# Minibinder variants against a mycobacterial DUF222 domain-containing protein

Target sequence: MLTPLAILGTVLDRLGRYKPAATICGFADTPFTRSTSPEMHDLIAHLRHVLGDRTYESLARQGETMTPGATAAYACDQIDQARAELNAVLK

Starting binder sequence: SQPTNEAFARVLLRFIKLIYDAVKRRKLTAEDLASLVRRSNNYLKGVREELKGVKDKKYKKKMEKIADDIEEAIDETIEAFKEVEN

Backbone model:
């Protein structure tokens, strides 16, 4: 049941929040999500390109080690930060 | 586990609101939104199938409420996208 996190990773990447997206990918990247979500492959490739492989792997490793509960809390915190940033900018 | 599944469902509900905000700010393409909606609906279908075998009535009712709220949020996001395009 990692689909919500894979989708969030995509949205964070689209919003330019690359480091949180990489951390969430580290938790969500499984054989199942790879096989059922070709979007996951494209997301990871883009994050590696933007961040560099060393940075991506460091952040992904951090996400990989988080508990499910910690990951959910982290995700909610990152969603809240992204929303605050979007709503604070008047364009 | 049930607490983990609930937590991840609530993450999705919360992030649909982020998608809504991004739509209103014209930060997402129609292609992006269509993909996100498809992936979210596929997740919801899986959640509802799993709940058919769940015996814990409190958990089942709670999860179905969260799933209903997610569907409503998706519908609102789609409508917001249509408004921005017009």
């Amino acid at each position: 049941m990692l689909t919500p996190l894979a989708i969030l990773g995509t949205v964070l990447d689209r919003l330019g929040r690359y480091k949180p997206a990489a951390t969430i990918c580290g938790f969500a990247d499984t054989p199942f999500t790879r096989s059922t979500s070709p979007e996951m492959h494209d997301l990871i490739a883009h994050l590696r390109h933007v961040l560099g492989d060393r940075t991506y792997e460091s952040l992904a490793r951090q996400g990989e080690t988080m508990t499910p509960g910690a990951t959910a809390a982290y995700a909610c915190d990152q969603i809240d930060q992204a929303r605050a940033e979007l709503n604070a900018v008047l364009k | 586990s049930q607490p983990t599944n609930e937590a991840f469902a609530r993450v999705l509900l919360r992030f649909i609101k982020l998608i809504y905000d991004a739509v209103k700010r014209r930060k997402l393409t129609a292609e992006d939104l269509a993909s996100l909606v498809r992936r979210s609906n596929n997740y919801l279908k899986g959640v509802r199938e799993e709940l058919k075998g769940v015996k814990d009535k409190k958990y089942k009712k709670k999860m179905e409420k969260i799933a209903d709220d997610i569907e409503e949020a998706i519908d609102e996001t789609i409508e917001a996208f249509k408004e921005v395009e017009n």

The target is a DUF222 domain-containing protein from Mycobacterium, possibly a single domain of it. The 86-residue binder's first helix lies along a largely hydrophobic, helical surface that includes target Leu5, Leu8, Ala72 and Ile79. Its second helix meets target Thr3, Pro4, Ile7, Arg14 and Glu39.

All structures and effects described here are computed, not measured. Each variant mutates the reference, meaning the best binder so far, and is compared with it.

## Arginine 14 to histidine

Binder Arg14, in the first helix, rests against target Cys76 and Ile79 and forms a salt bridge with Asp80. Checked in silico, histidine looks neutral, and the reference stands. His14 keeps both packing contacts and hydrogen-bonds to target Asp80, which may compensate for the salt bridge.

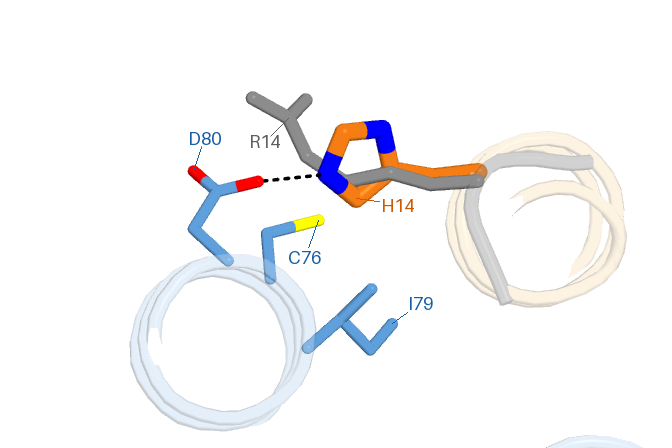
Arginine 14 to histidine beside target Cys76, Ile79 and Asp80, with the old side chain gray, the new one orange and target residues blue. Only one of the repeated predictions is pictured each time, with dashes for its possible hydrogen bonds; the description keeps to bonds found in a majority of the models.

## Aspartate 21 to leucine, arginine 39 to methionine, tyrosine 43 to phenylalanine

Binder Asp21, in the first helix, pairs with target Arg83 and hydrogen-bonds to Asn87. In the second, binder Arg39 hydrogen-bonds to target Thr10 and the Ala6 backbone, while binder Tyr43 covers target Met1, Thr3 and Pro4.

The mutant complex is predicted to be far looser than the reference. Leu21, Met39 and Phe43 all touch the target, but the polar bonds disappear. Their loss is a plausible cause, although no mutation is isolated.

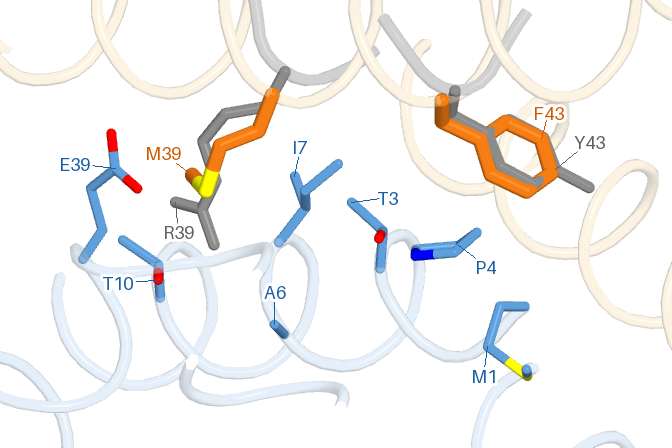
Arginine 39 to methionine and tyrosine 43 to phenylalanine near target Pro4, Ala6 and Thr10.

## Valine 47 to tryptophan

Binder Val47, in the second helix, makes no persistent target contact. Predicted binding with tryptophan holds steady, and the mutation is not kept. Trp47 also fails to engage the target, suggesting that this position lies outside the interface.

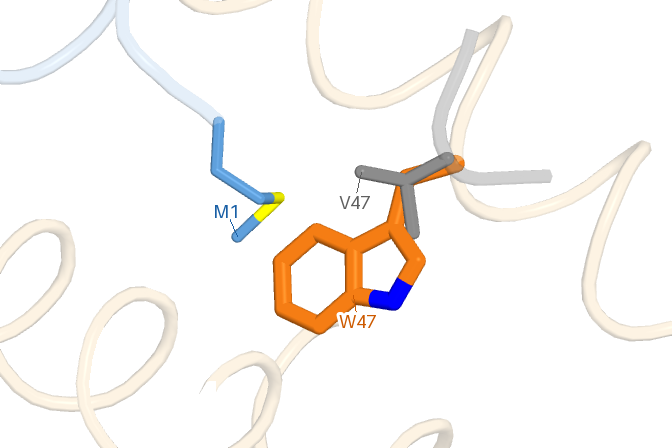
Valine 47 to tryptophan, with target Met1.

## Aspartate 21 to leucine, aspartate 32 to glutamate, arginine 39 to glutamine

Binder Asp32, in the second helix, pairs with target Arg14, while binder Asp21 and Arg39 make the polar bonds described above. In silico, this combination looks like a downgrade. Glu32 preserves its salt bridge, so the likelier cost is the bonds that Leu21 and Gln39 fail to make.

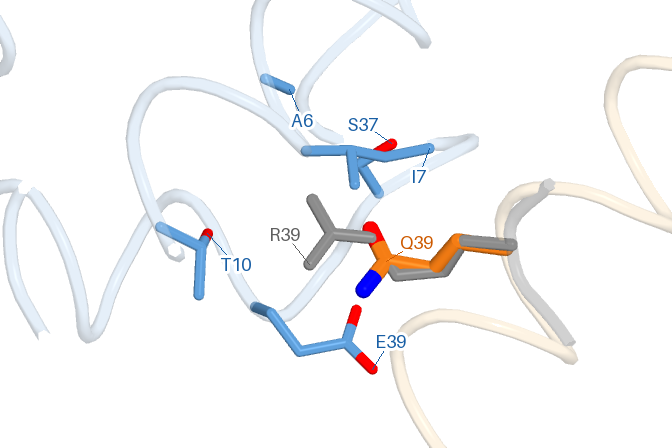
Arginine 39 to glutamine near target Ala6, Ile7, Thr10 and Glu39.

## Phenylalanine 8 to leucine

Binder Phe8, in the first helix, contacts target Leu5, Phe27, Pro68 and Ala72. The leucine complex is expected to be about as tight as the reference, which is retained. Leu8 touches target Met1 and Leu5, so a smaller hydrophobic side chain appears sufficient.

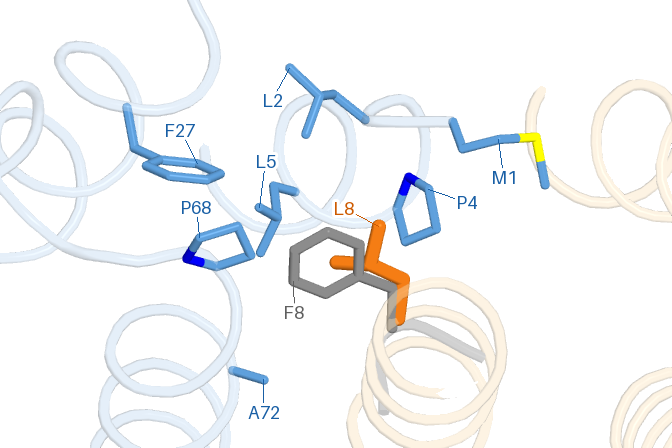
Phenylalanine 8 to leucine among target Met1, Leu5, Phe27, Pro68 and Ala72.

## Aspartate 21 to glutamate, lysine 27 to glutamate, tyrosine 43 to histidine

Binder Asp21 bonds to target Arg83 and Asn87, binder loop residue Lys27 lies against target Leu15 and Leu86, and binder Tyr43 covers the target's N-terminus. The predicted verdict on these mutations is weaker binding. Glu27 and His43 keep the same partners, while Glu21 retains the salt bridge but loses target Asn87. That loss or the loop's charge reversal may contribute, but the contacts do not settle the cause.

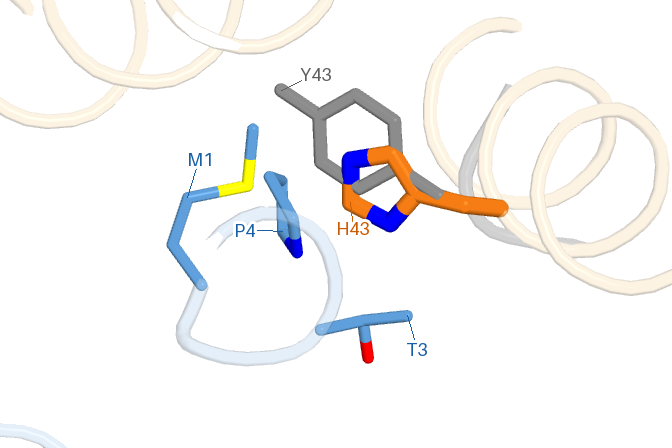
Tyrosine 43 to histidine beside target Met1, Thr3 and Pro4.

## Valine 11 to isoleucine, arginine 39 to leucine, tyrosine 43 to alanine

Binder Val11, in the first helix, sits on target Ala72 and Ala75. Binder Arg39 bonds to target Ala6 and Thr10, and binder Tyr43 covers the target's N-terminus.

Evaluated computationally, the variant looks like an upgrade and becomes the reference. Ile11 additionally reaches target Leu5. Leu39 keeps target Ile7 and Glu39 but loses the hydrogen bonds, and Ala43 only grazes the surface. Isoleucine's extra carbon may outweigh these losses, though this variant alone cannot show it.

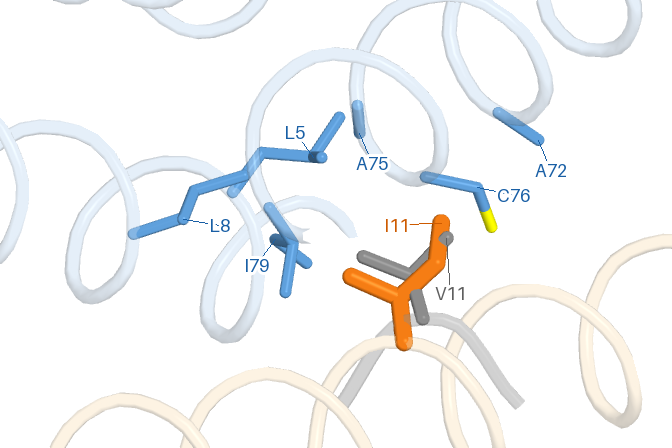
Valine 11 to isoleucine among target Leu5, Ala72 and Ala75.

## Arginine 14 to tyrosine, phenylalanine 15 to tryptophan, aspartate 32 to threonine

Binder Arg14 and Asp32 pair with target Asp80 and Arg14, respectively. Binder Phe15, in the first helix, contacts target Pro4, Ile7, Leu8 and Ile79.

The modelled complex is much looser with these mutations. Both salt bridges vanish, and Trp15 meets target Pro4, Leu5, Leu8 and Ile79. Lost charge pairing, excess bulk or both could be responsible.

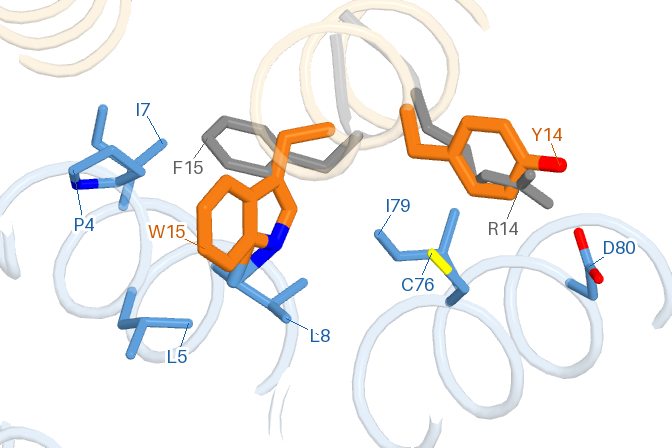
Phenylalanine 15 to tryptophan and arginine 14 to tyrosine near target Leu8, Ile79 and Asp80.

## Leucine 28 to tyrosine, leucine 36 to phenylalanine, glutamate 50 to tyrosine

Binder Leu36, in the second helix, rests on target Thr10 and Val11, whereas binder Leu28 in the loop and Glu50 in the second helix make only marginal contact. Predicted binding worsens sharply. Tyr28 now touches target Val11, Phe36 merely brushes target Ile7, and Tyr50 finds no stable partner. Binder Ile11 and Phe15 also lose contacts, suggesting that the added rings disturb how the helices sit.

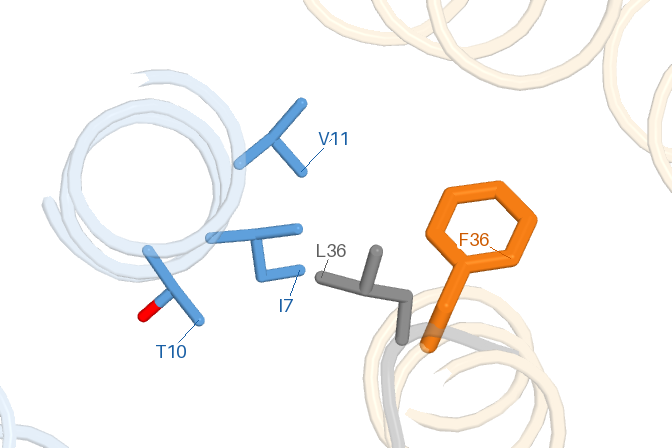
Leucine 36 to phenylalanine beside target Ile7, Thr10 and Val11.

## Isoleucine 11 to valine

Binder Ile11 spans target Leu5, Ala72 and Ala75. Tested in silico, the return to valine looks like a large downgrade, so isoleucine stays. Val11 no longer reaches target Leu5, and binder Phe15 and Leu18 lose some packing. This single mutation supports Ile11 as a source of the earlier gain, probably through better filling of the hydrophobic surface.

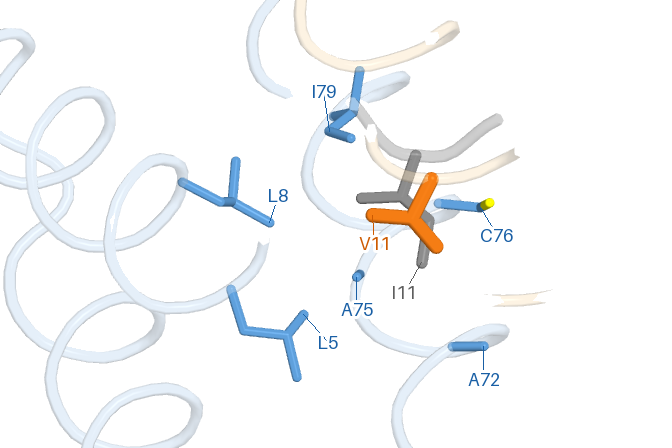
Isoleucine 11 to valine among target Leu5, Ala72 and Ala75.

## Phenylalanine 15 to threonine

Binder Phe15 lies against target Pro4, Ile7, Leu8 and Ile79. The threonine complex is predicted to be tighter, and this variant becomes the reference. Thr15 keeps only target Ile7 and Leu8, so its contacts do not explain the gain. A smaller side chain may let the helix settle more comfortably.

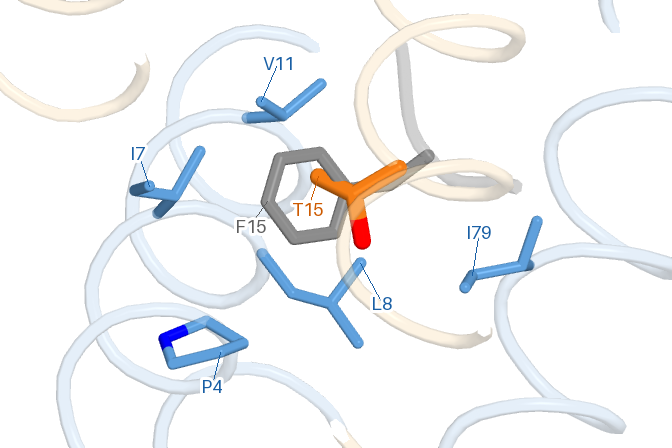
Phenylalanine 15 to threonine near target Pro4, Ile7, Leu8 and Ile79.

## Leucine 12 to tryptophan

Binder Leu12, in the first helix, touches target Pro4. The computed verdict for tryptophan is essentially unchanged binding, and leucine stays. Trp12 adds target Met1 and Ile7, but binder Phe8 loses its contact with Met1, so packing may simply be redistributed.

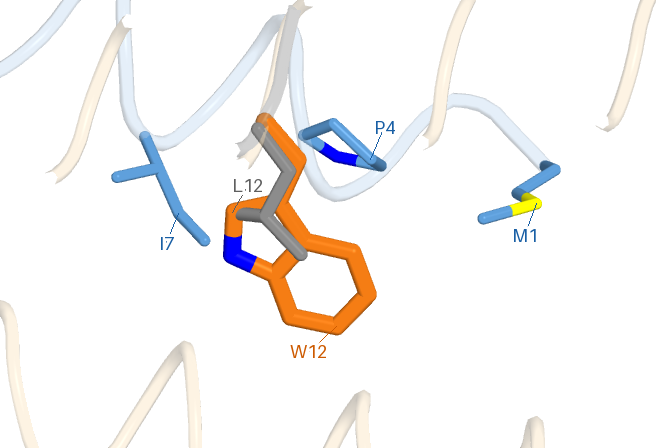
Leucine 12 to tryptophan beside target Met1, Pro4 and Ile7.

## Phenylalanine 8 to asparagine, leucine 12 to phenylalanine, threonine 15 to aspartate

Binder Phe8, Leu12 and Thr15 together cover target Met1, Pro4, Leu5, Ile7 and Leu8. In silico, replacing all three looks like a severe downgrade. The binder cannot be placed reliably, leaving its contacts unknown. Burying an amide and a carboxylate against this nonpolar patch would probably be costly.

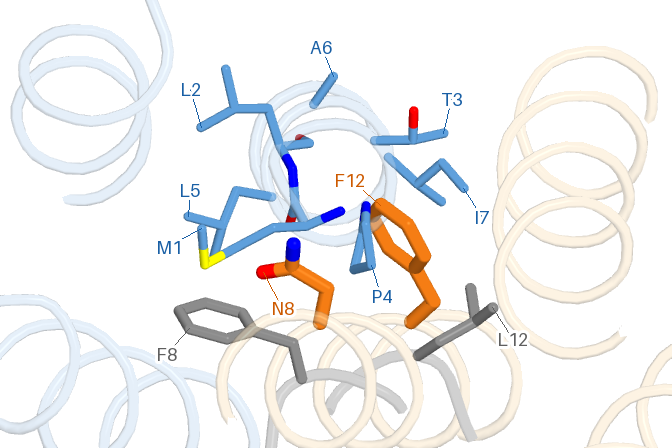
Phenylalanine 8 to asparagine and leucine 12 to phenylalanine, overlaid on the reference pose near target Met1, Pro4 and Leu5.

## Lysine 27 to phenylalanine

Binder Lys27 leans on target Leu15 and Leu86. The phenylalanine complex is predicted to be about as tight as the reference, so lysine remains. The ring meets the same partners, suggesting that lysine's hydrocarbon stem already supplies adequate packing.

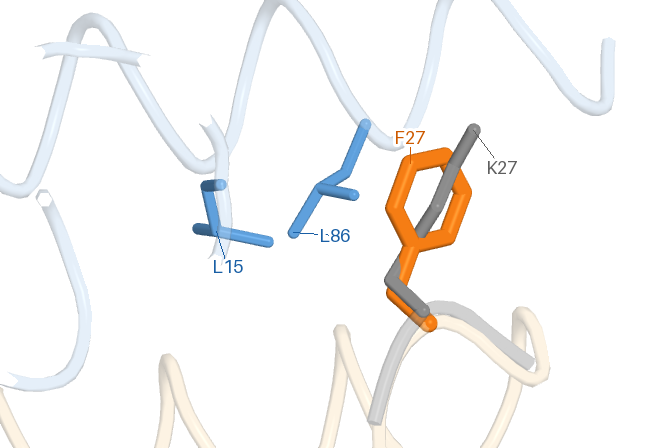
Lysine 27 to phenylalanine beside target Leu15 and Leu86.

## Lysine 17 to glycine, leucine 39 to arginine, alanine 43 to tyrosine

Binder Lys17, in the first helix, scarcely reaches target Arg83. Binder Leu39 contacts target Ile7 and Glu39, and binder Ala43 touches target Thr3.

Predicted binding improves, and all three mutations enter the reference. The Gly17 backbone hydrogen-bonds to target Arg83, Arg39 regains its bonds to target Ala6 and Thr10, and Tyr43 covers target Thr3 and Pro4. Each could help, but their contributions are not separated.

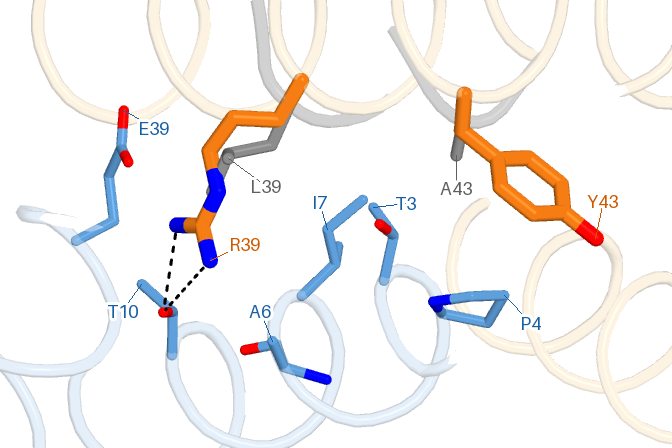
Leucine 39 to arginine and alanine 43 to tyrosine near target Thr3, Pro4, Ala6 and Thr10.

## Threonine 15 to phenylalanine

Binder Thr15 now contacts only target Leu8. Checked computationally, phenylalanine looks like a downgrade, and threonine stays. The ring adds target Pro4, Ile7 and Ile79, while binder Thr4 and Leu12 lose target Pro68 and Ile7, respectively. Bulk here again seems to compromise the fit.

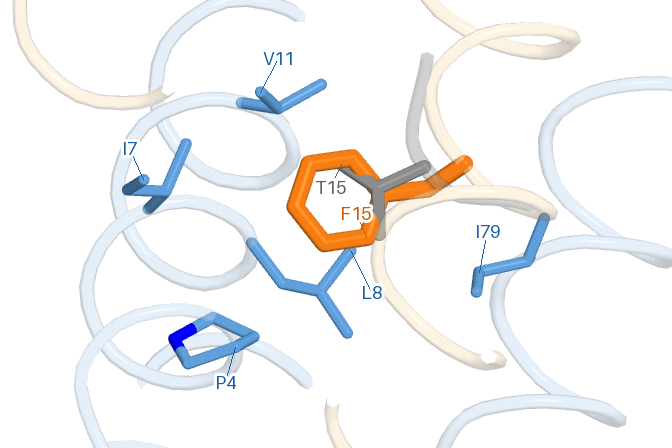
Threonine 15 to phenylalanine near target Pro4, Ile7, Leu8 and Ile79.

## Valine 11 to isoleucine, phenylalanine 15 to threonine and lysine 17 to glycine together

Best overall sequence: SQPTNEAFARILLRTIGLIYDAVKRRKLTAEDLASLVRRSNNYLKGVREELKGVKDKKYKKKMEKIADDIEEAIDETIEAFKEVEN

This design differs from the start by these three mutations. It is predicted to bind far better, with a confidently modelled interface.

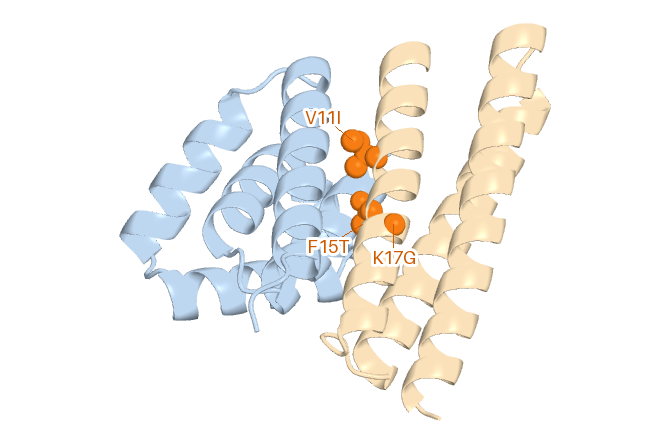
The final complex, with the target pale blue, the binder pale orange and side chains that differ from the start as orange spheres.

## What the target wants from a binder

In the binder's first helix, the predictions favor hydrophobic residues at 8, 12 and 18, isoleucine over valine at 11, and threonine over phenylalanine at 15. The last two preferences have the firmest support, from single mutations.

Around this core, the favored design pairs binder Arg14, Asp21, Asp32 and Arg38 with target Asp80, Arg83, Arg14 and Glu39, respectively, although histidine also serves at binder position 14. Binder Leu36 supplies aliphatic packing, while Gly17, hydrogen-bonding Arg39 and aromatic Tyr43 are favored as a group.

Larger aromatics at binder positions 12, 27 and 47 bring no predicted benefit. The predictions disfavor combinations that strip polar bonds from 21 and 39 or from 14 and 32, add rings at 28, 36 and 50, or bring asparagine at 8 and aspartate at 15 against the hydrophobic patch.